# Mutations at a nanobody interface with cytochrome c-551

A tyrosine on one helix of Halomonas cytochrome c-551 was the most distinctive residue of the site studied here, which also took in a second helix, a proline-containing loop and an exposed strand. The binder was a nanobody (VHH).

Target: MKTNSLMTGALAVFLLASASQSVFASAHERNLIRQHDCTKCHAISRPKEGPSLAEIAEKYRDDPDAVGTLYNHMTTETMVEVDGKEEAHKPIAIDDRAEVENLIRWILSH

Starting binder: QVQLVESGGGLVQAGGSLRLSCAASGSIDRLKDVGWYRQAPGKQRELVAAITFLSVLKYADSVKGRFTLSRDNAKNTVYLQMNSLKPEDTAVYYCNVKDGGDYWGQGTQVTVSS

This is the structural model for those sequences.
Amino acid sequence: MKTNSLMTGALAVFLLASASQSVFASAHERNLIRQHDCTKCHAISRPKEGPSLAEIAEKYRDDPDAVGTLYNHMTTETMVEVDGKEEAHKPIAIDDRAEVENLIRWILSH
Amino acid sequence: QVQLVESGGGLVQAGGSLRLSCAASGSIDRLKDVGWYRQAPGKQRELVAAITFLSVLKYADSVKGRFTLSRDNAKNTVYLQMNSLKPEDTAVYYCNVKDGGDYWGQGTQVTVSS
Repeated sequence: MKTNSLMTGALAVFLLASASQSVFASAHERNLIRQHDCTKCHAISRPKEGPSLAEIAEKYRDDPDAVGTLYNHMTTETMVEVDGKEEAHKPIAIDDRAEVENLIRWILSH
Repeated sequence: QVQLVESGGGLVQAGGSLRLSCAASGSIDRLKDVGWYRQAPGKQRELVAAITFLSVLKYADSVKGRFTLSRDNAKNTVYLQMNSLKPEDTAVYYCNVKDGGDYWGQGTQVTVSS
């Protein structure tokens, strides 16, 4: 009878730890897209001036060239059409290629 | 299935302007690549102007500064404003939409006389 109480307590601790890791991983990438002004034109699921992260992920999730294509778009100043006007897409100010590619994989997970 | 109908072609003198329209039977929302190609007699079909899914504008070097691509998603219509036309712009102009498939109109003739 006394051994059942110990098993219940251990299970509860495991569940809490798993939830905490998921929240922290998402918070880093959300901070990066805010810090680098991506959210001025891109929302998670609703389109703004640019496609949403969900729309980008749906378009590219099965494209073997997705990371390269998005890397080039995010790191170079390309001309885009926004609300009938031409303007330059702002390059992300992150020098580390691996960090940019990590952010891209997070975008593609949506 | 997207069906495309071009209009606005014709004969114009050099230095003149034409506006091409492409009416689509289905949505041409931002999830599609849309644009214009042209083919002159004896030449391969070439890109004139396009808007990609990422909203990137592309123009052939020979038309930059003279041609302007736009779209009106509410009307499912793509436009090509062609200014300062040259005899070298003489061709059949084709509307194109890419959406997993590759859709083309039947073309509209543009003839620029000197």

Structures and binding outcomes were all computed, and none was tested by experiment. Numbering is sequential along each chain, not by an antibody scheme. Every mutant was built on the running best and compared with it.

## CDR1, CDR2 and the helical face

For L54W/L57N, predicted binding worsened. In CDR2, L54 had rested on target Y60 and H73. L57 had shared a backbone hydrogen bond with target M79 and lain against V80, E81 and E86. The mutant could not be placed reliably, and either tryptophan's bulk or asparagine's polarity may have been responsible.

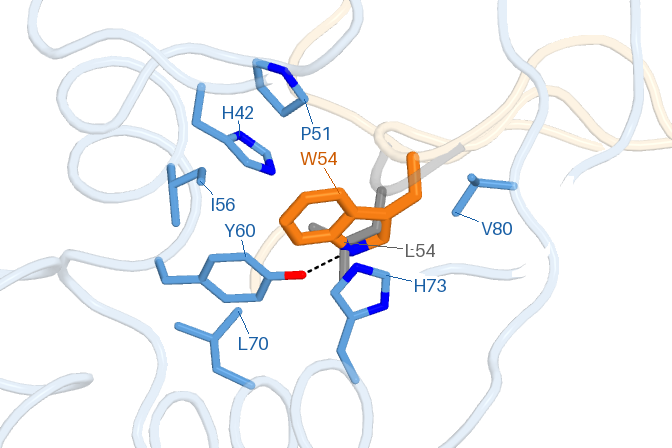
L54W with target Y60, L70 and H73, showing the old side chain in gray, the new one in orange and target residues in blue. Here and below, any dashes link polar atoms that lie close in one sampled model; the discussion ignores those that don't recur across predictions.

The computed call for L31S/F53I was a loss. L31, in CDR1, had leaned on target E55, while the F53 ring in CDR2 had covered target P51, I56, K59 and Y60. Both mutations reduced nonpolar surface, a plausible reason why no dependable pose emerged.

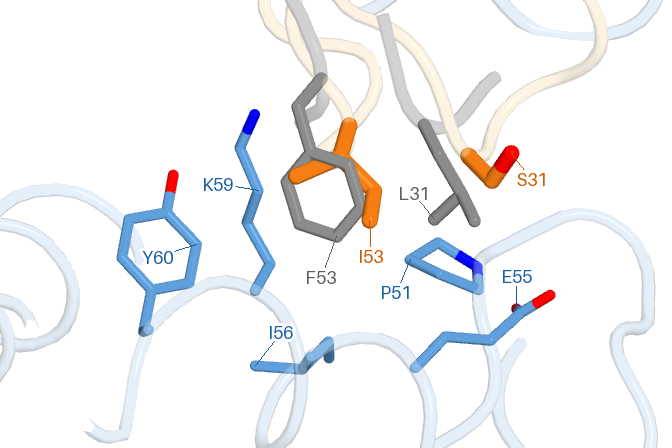
F53I and L31S with target P51, E55, I56, K59 and Y60.

L54F rendered the binder less sticky in the prediction. Its placement became uncertain, although the residue facing target Y60 and H73 remained hydrophobic. This suggested that a rigid ring fitted the space less well than leucine.

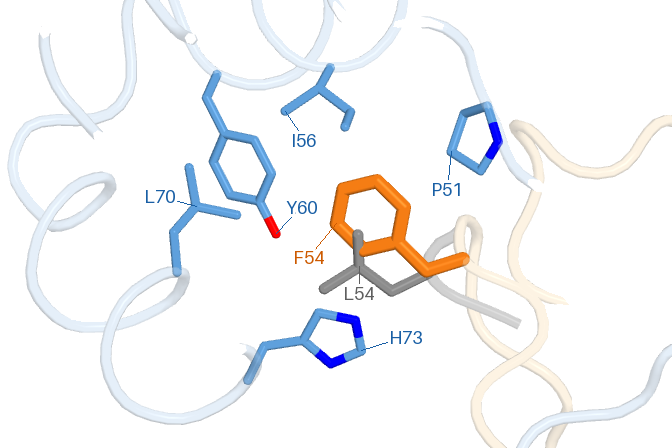
L54F with target I56, Y60, L70 and H73.

Introducing F53W/V56L lowered predicted binding. The mutant enlarged both the ring beside target P51 and Y60 and a CDR2 valine that had only grazed target H73, T78, M79 and V80. Crowding was possible at either position, but no trustworthy model showed where.

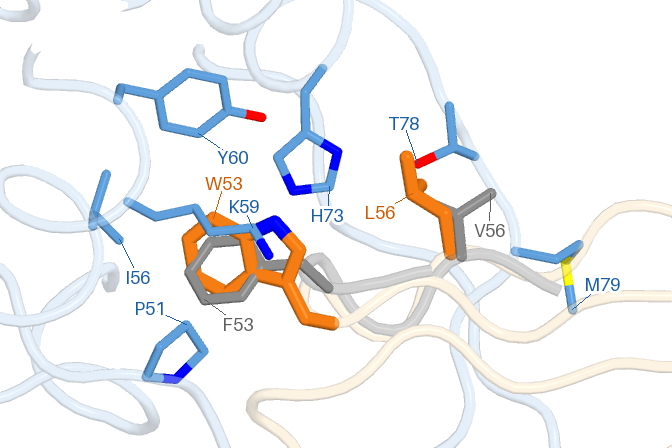
F53W and V56L with target P51, Y60, H73 and M79.

With L31F, the binder was expected to bind more readily, and this mutant became the running best. Leucine had packed against target E55, whereas phenylalanine merely brushed target K59, too little to explain the gain. The surrounding contacts shifted, however: binder F53 now also reached target E55, and binder L54 reached target L70. The larger residue may have helped by changing how the loops were seated.

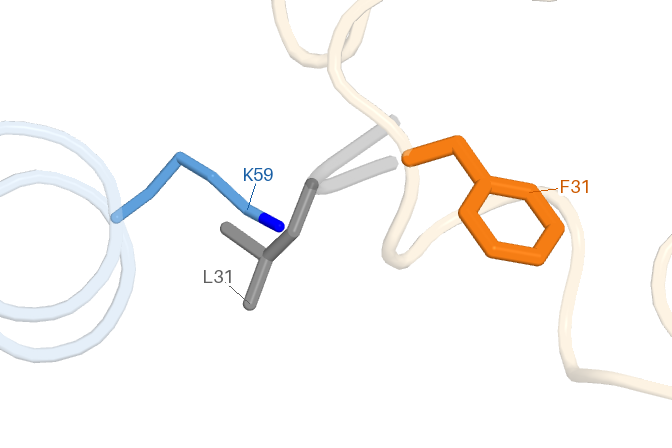
L31F with target K59, the old binder laid onto the new pose.

## The strand edge and neighboring helices

Against the running best, L54I/L57H computed as strongly negative for binding. L54 had nestled among target Y60, L70 and H73, and L57 had lined the target strand. The mutant lacked a credible pose. Branching nearer the backbone at 54 or a polar ring at 57 could each have spoiled the fit.

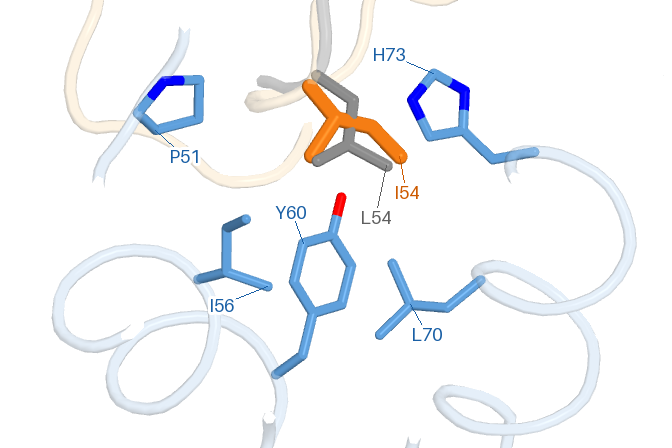
L54I with target Y60, L70 and H73.

For F53Y/L57Y, predicted binding worsened greatly, and the pose was unresolved. Tyrosine added a hydroxyl to the ring lying on target P51 and I56, where it may have lacked a partner. It also replaced the leucine beside target V80 with a bulkier group.

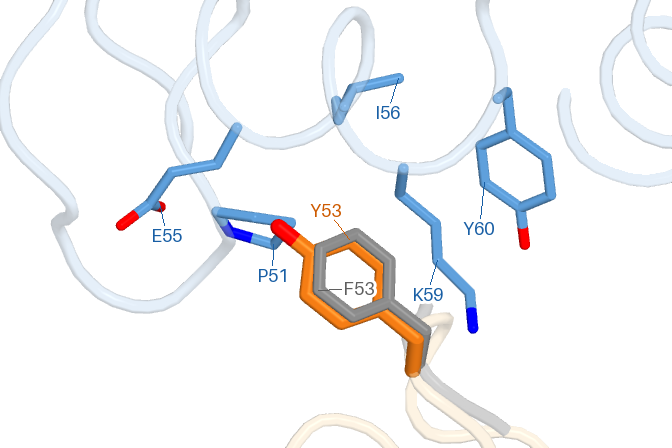
F53Y with target P51, I56, K59 and Y60.

The modelled call for R30T/V56Y was a loss. In CDR1, R30 had formed a hydrogen bond from its backbone to target K59, an interaction that threonine could in principle retain. Tyrosine may have been too large where V56 had skimmed target H73 and M79, but the uncertain structure left the cause open.

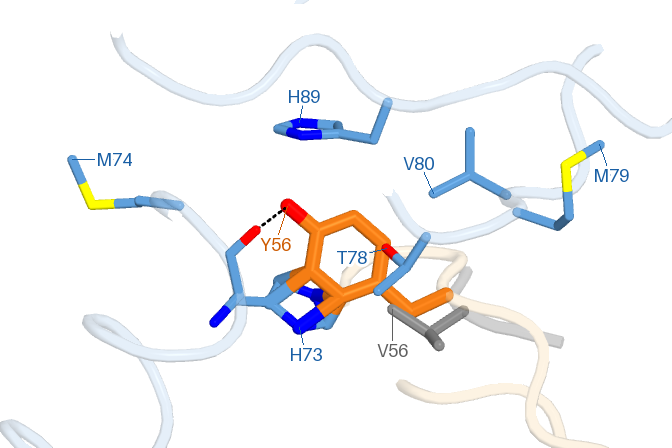
V56Y with target H73, T78, M79 and V80.

R30H/L57G made the binder far less sticky in the calculation, with no settled pose. Glycine removed the side chain that had lain on target V80, E81 and E86, and its flexibility may have loosened the backbone pairing with target M79. The effect of histidine at 30 could not be separated.

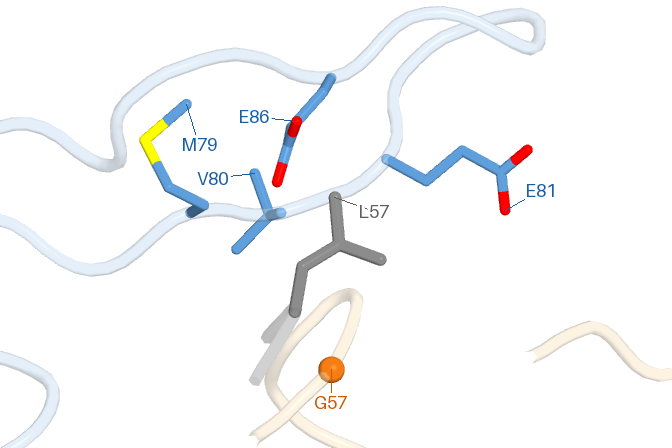
L57G with target M79, V80, E81 and E86.

Introducing R30D/L54M sharply lowered expected binding. Aspartate reversed the charge at 30, facing a site with several glutamates, and methionine put a flexible, unbranched chain where leucine had met target Y60, L70 and H73. Either could have accounted for the poorly defined complex.

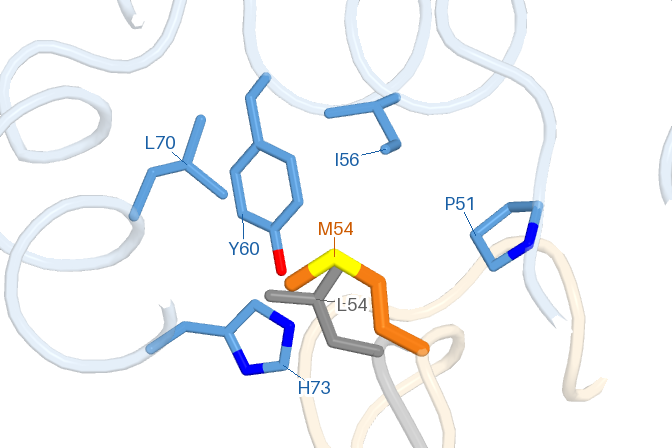
L54M with target Y60, L70 and H73.

With L54Q, the binder was predicted to bind much less readily and could not be positioned with confidence. Glutamine is near leucine in size, so the likely cost was a polar amide against the largely nonpolar surface around target Y60 and L70.

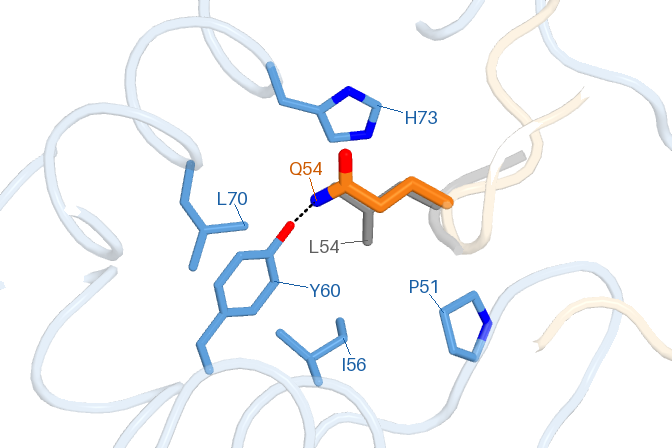
L54Q with target I56, Y60, L70 and H73.

## The CDR2 flanks and the proline loop

S55T/D99S computed as positive for binding and was carried forward. In CDR2, T55 kept the backbone hydrogen bond that serine had made with target E81. In CDR3, D99 had formed a salt bridge with target K59, whereas S99 made no lasting contact, so that bridge appeared dispensable. Threonine's preference for extended backbones may have helped, although neither mutation was tested alone. In this design, binder F31 lay against target P47, E49, G50 and P51.

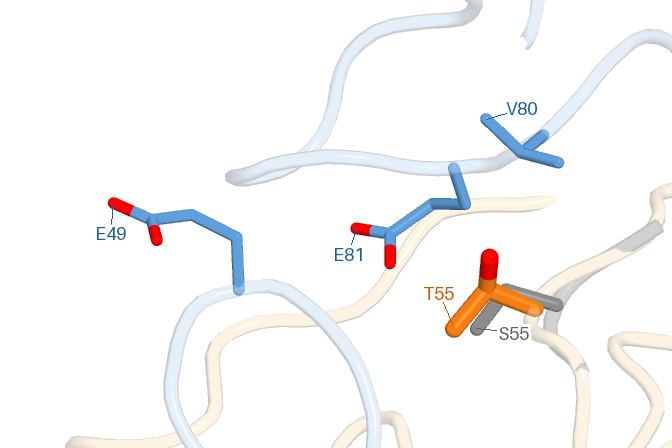
S55T with target E49, V80 and E81.

When L54F was tried on this background, predicted binding worsened greatly. The leucine's packing on target Y60, L70 and H73 again gave way to an indeterminate pose, reinforcing the inference that shape mattered here as well as hydrophobicity.

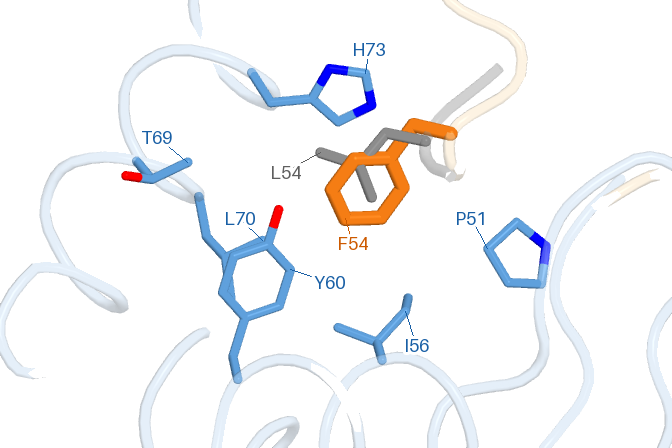
L54F with target Y60, T69, L70 and H73.

The computed call for I51Y/F53M was a large loss. Binder I51, in CDR2, had packed against target E81, and F53 had spanned target P51, E55, I56, K59 and Y60. No convincing arrangement was found, perhaps because tyrosine crowded the strand or because methionine lacked the ring's broad face.

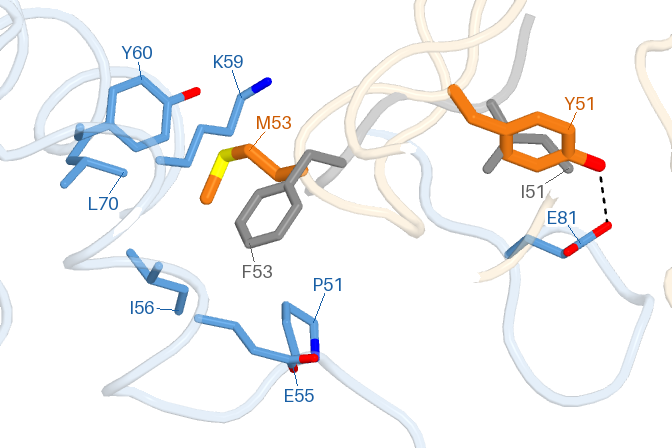
F53M and I51Y with target P51, I56, Y60 and E81.

R30K/I51Y left the binder much less sticky by prediction, and its placement was doubtful. In the running best, R30 had hydrogen-bonded to the backbone of target K48 and E49. Lysine kept the charge but not arginine's spread of hydrogen-bond donors. I51Y had now appeared in two losing mutants, though never alone.

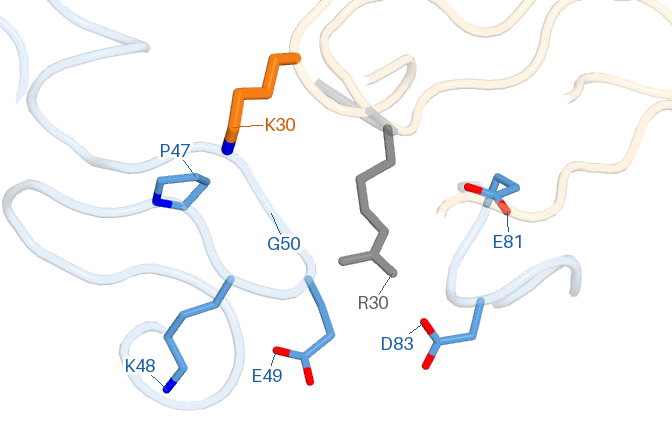
R30K with target K48, E49 and G50, the variant laid onto the earlier design's pose.

Introducing F31A/L57I lowered modelled binding steeply and yielded no reliable structure. Alanine removed the ring lying along target P47, E49, G50 and P51, while isoleucine reshaped the side chain on target V80. The missing ring was the larger chemical change, but its share of the loss was unknown.

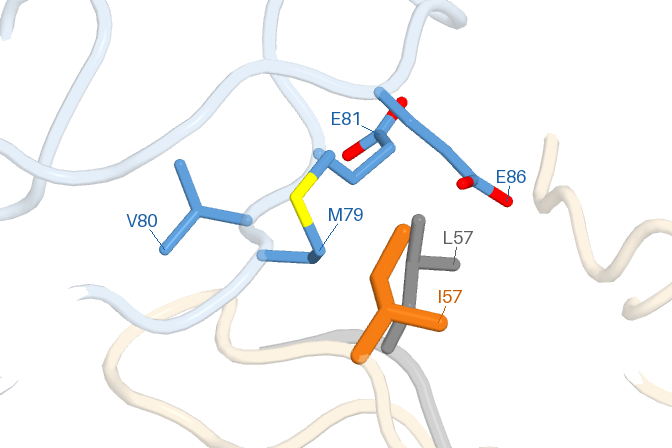
L57I with target M79, V80, E81 and E86.

With K32N/V56A, the binder was predicted to bind more readily, and the pair was kept. Neither residue at CDR1 position 32 contacted the target consistently. V56 had packed on target T78, whereas A56 only lightly touched target H73, T78, M79 and V80. A salt bridge between binder R71 and target E81 also disappeared. These contacts did not explain the gain, although a smaller residue at 56 may have eased the fit.

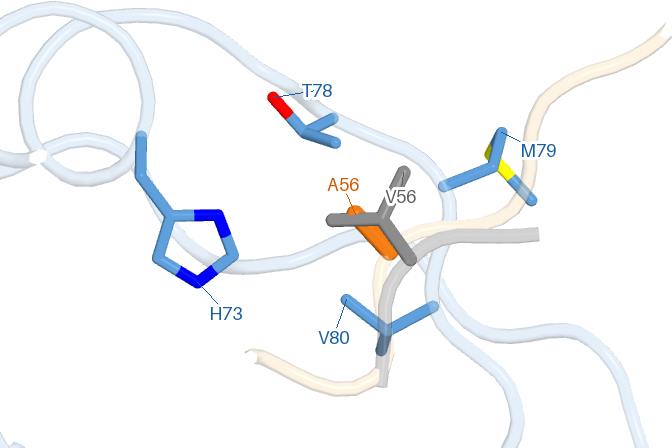
V56A with target H73, T78, M79 and V80.

Relative to that running best, R30W/F53M computed as strongly negative for binding. Tryptophan replaced the arginine that had hydrogen-bonded to the backbone of target K48, and methionine again removed the ring from target P51 and Y60. The pose was too uncertain to show which mattered more.

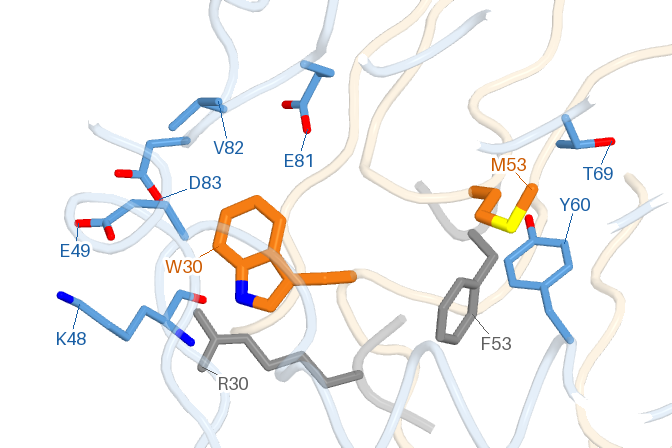
F53M and R30W with target K48, E49 and Y60, the variant laid onto the earlier design's pose.

## The whole interface

The best design carried L31F/K32N/S55T/V56A/D99S. It was predicted to bind far better than the starting nanobody, with moderate confidence in the modelled interface.

Final binder: QVQLVESGGGLVQAGGSLRLSCAASGSIDRFNDVGWYRQAPGKQRELVAAITFLTALKYADSVKGRFTLSRDNAKNTVYLQMNSLKPEDTAVYYCNVKSGGDYWGQGTQVTVSS

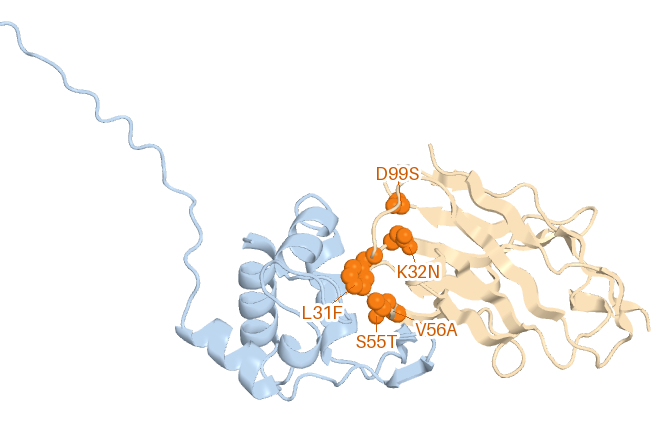
The final complex, with the target in pale blue, the binder in pale orange and side chains that differ from the start as orange spheres.

The predictions favored a nonpolar CDR2 tip on the target's helices. The firmest preference was for binder L54 against target Y60, L70 and H73, where phenylalanine and glutamine each scored as losses on their own. Binder F53 covered the adjoining patch around target P51 and I56. Along the target strand, the favored arrangement paired the backbones of binder T55 and L57 with target E81 and M79, with nonpolar side chains at 51 and 57 and a small one at 56. In CDR1, it placed F31 on the target's proline loop, R30 against the backbone of target K48, and D33 in a salt bridge with target K59.

The predictions argued against aromatic or polar residues at 54 and, more tentatively, against enlarging 56 or replacing R30, I51, F53 or L57, since those changes were tried only in pairs. The salt bridges from binder D99 and R71 did not need preserving, as the best design had neither.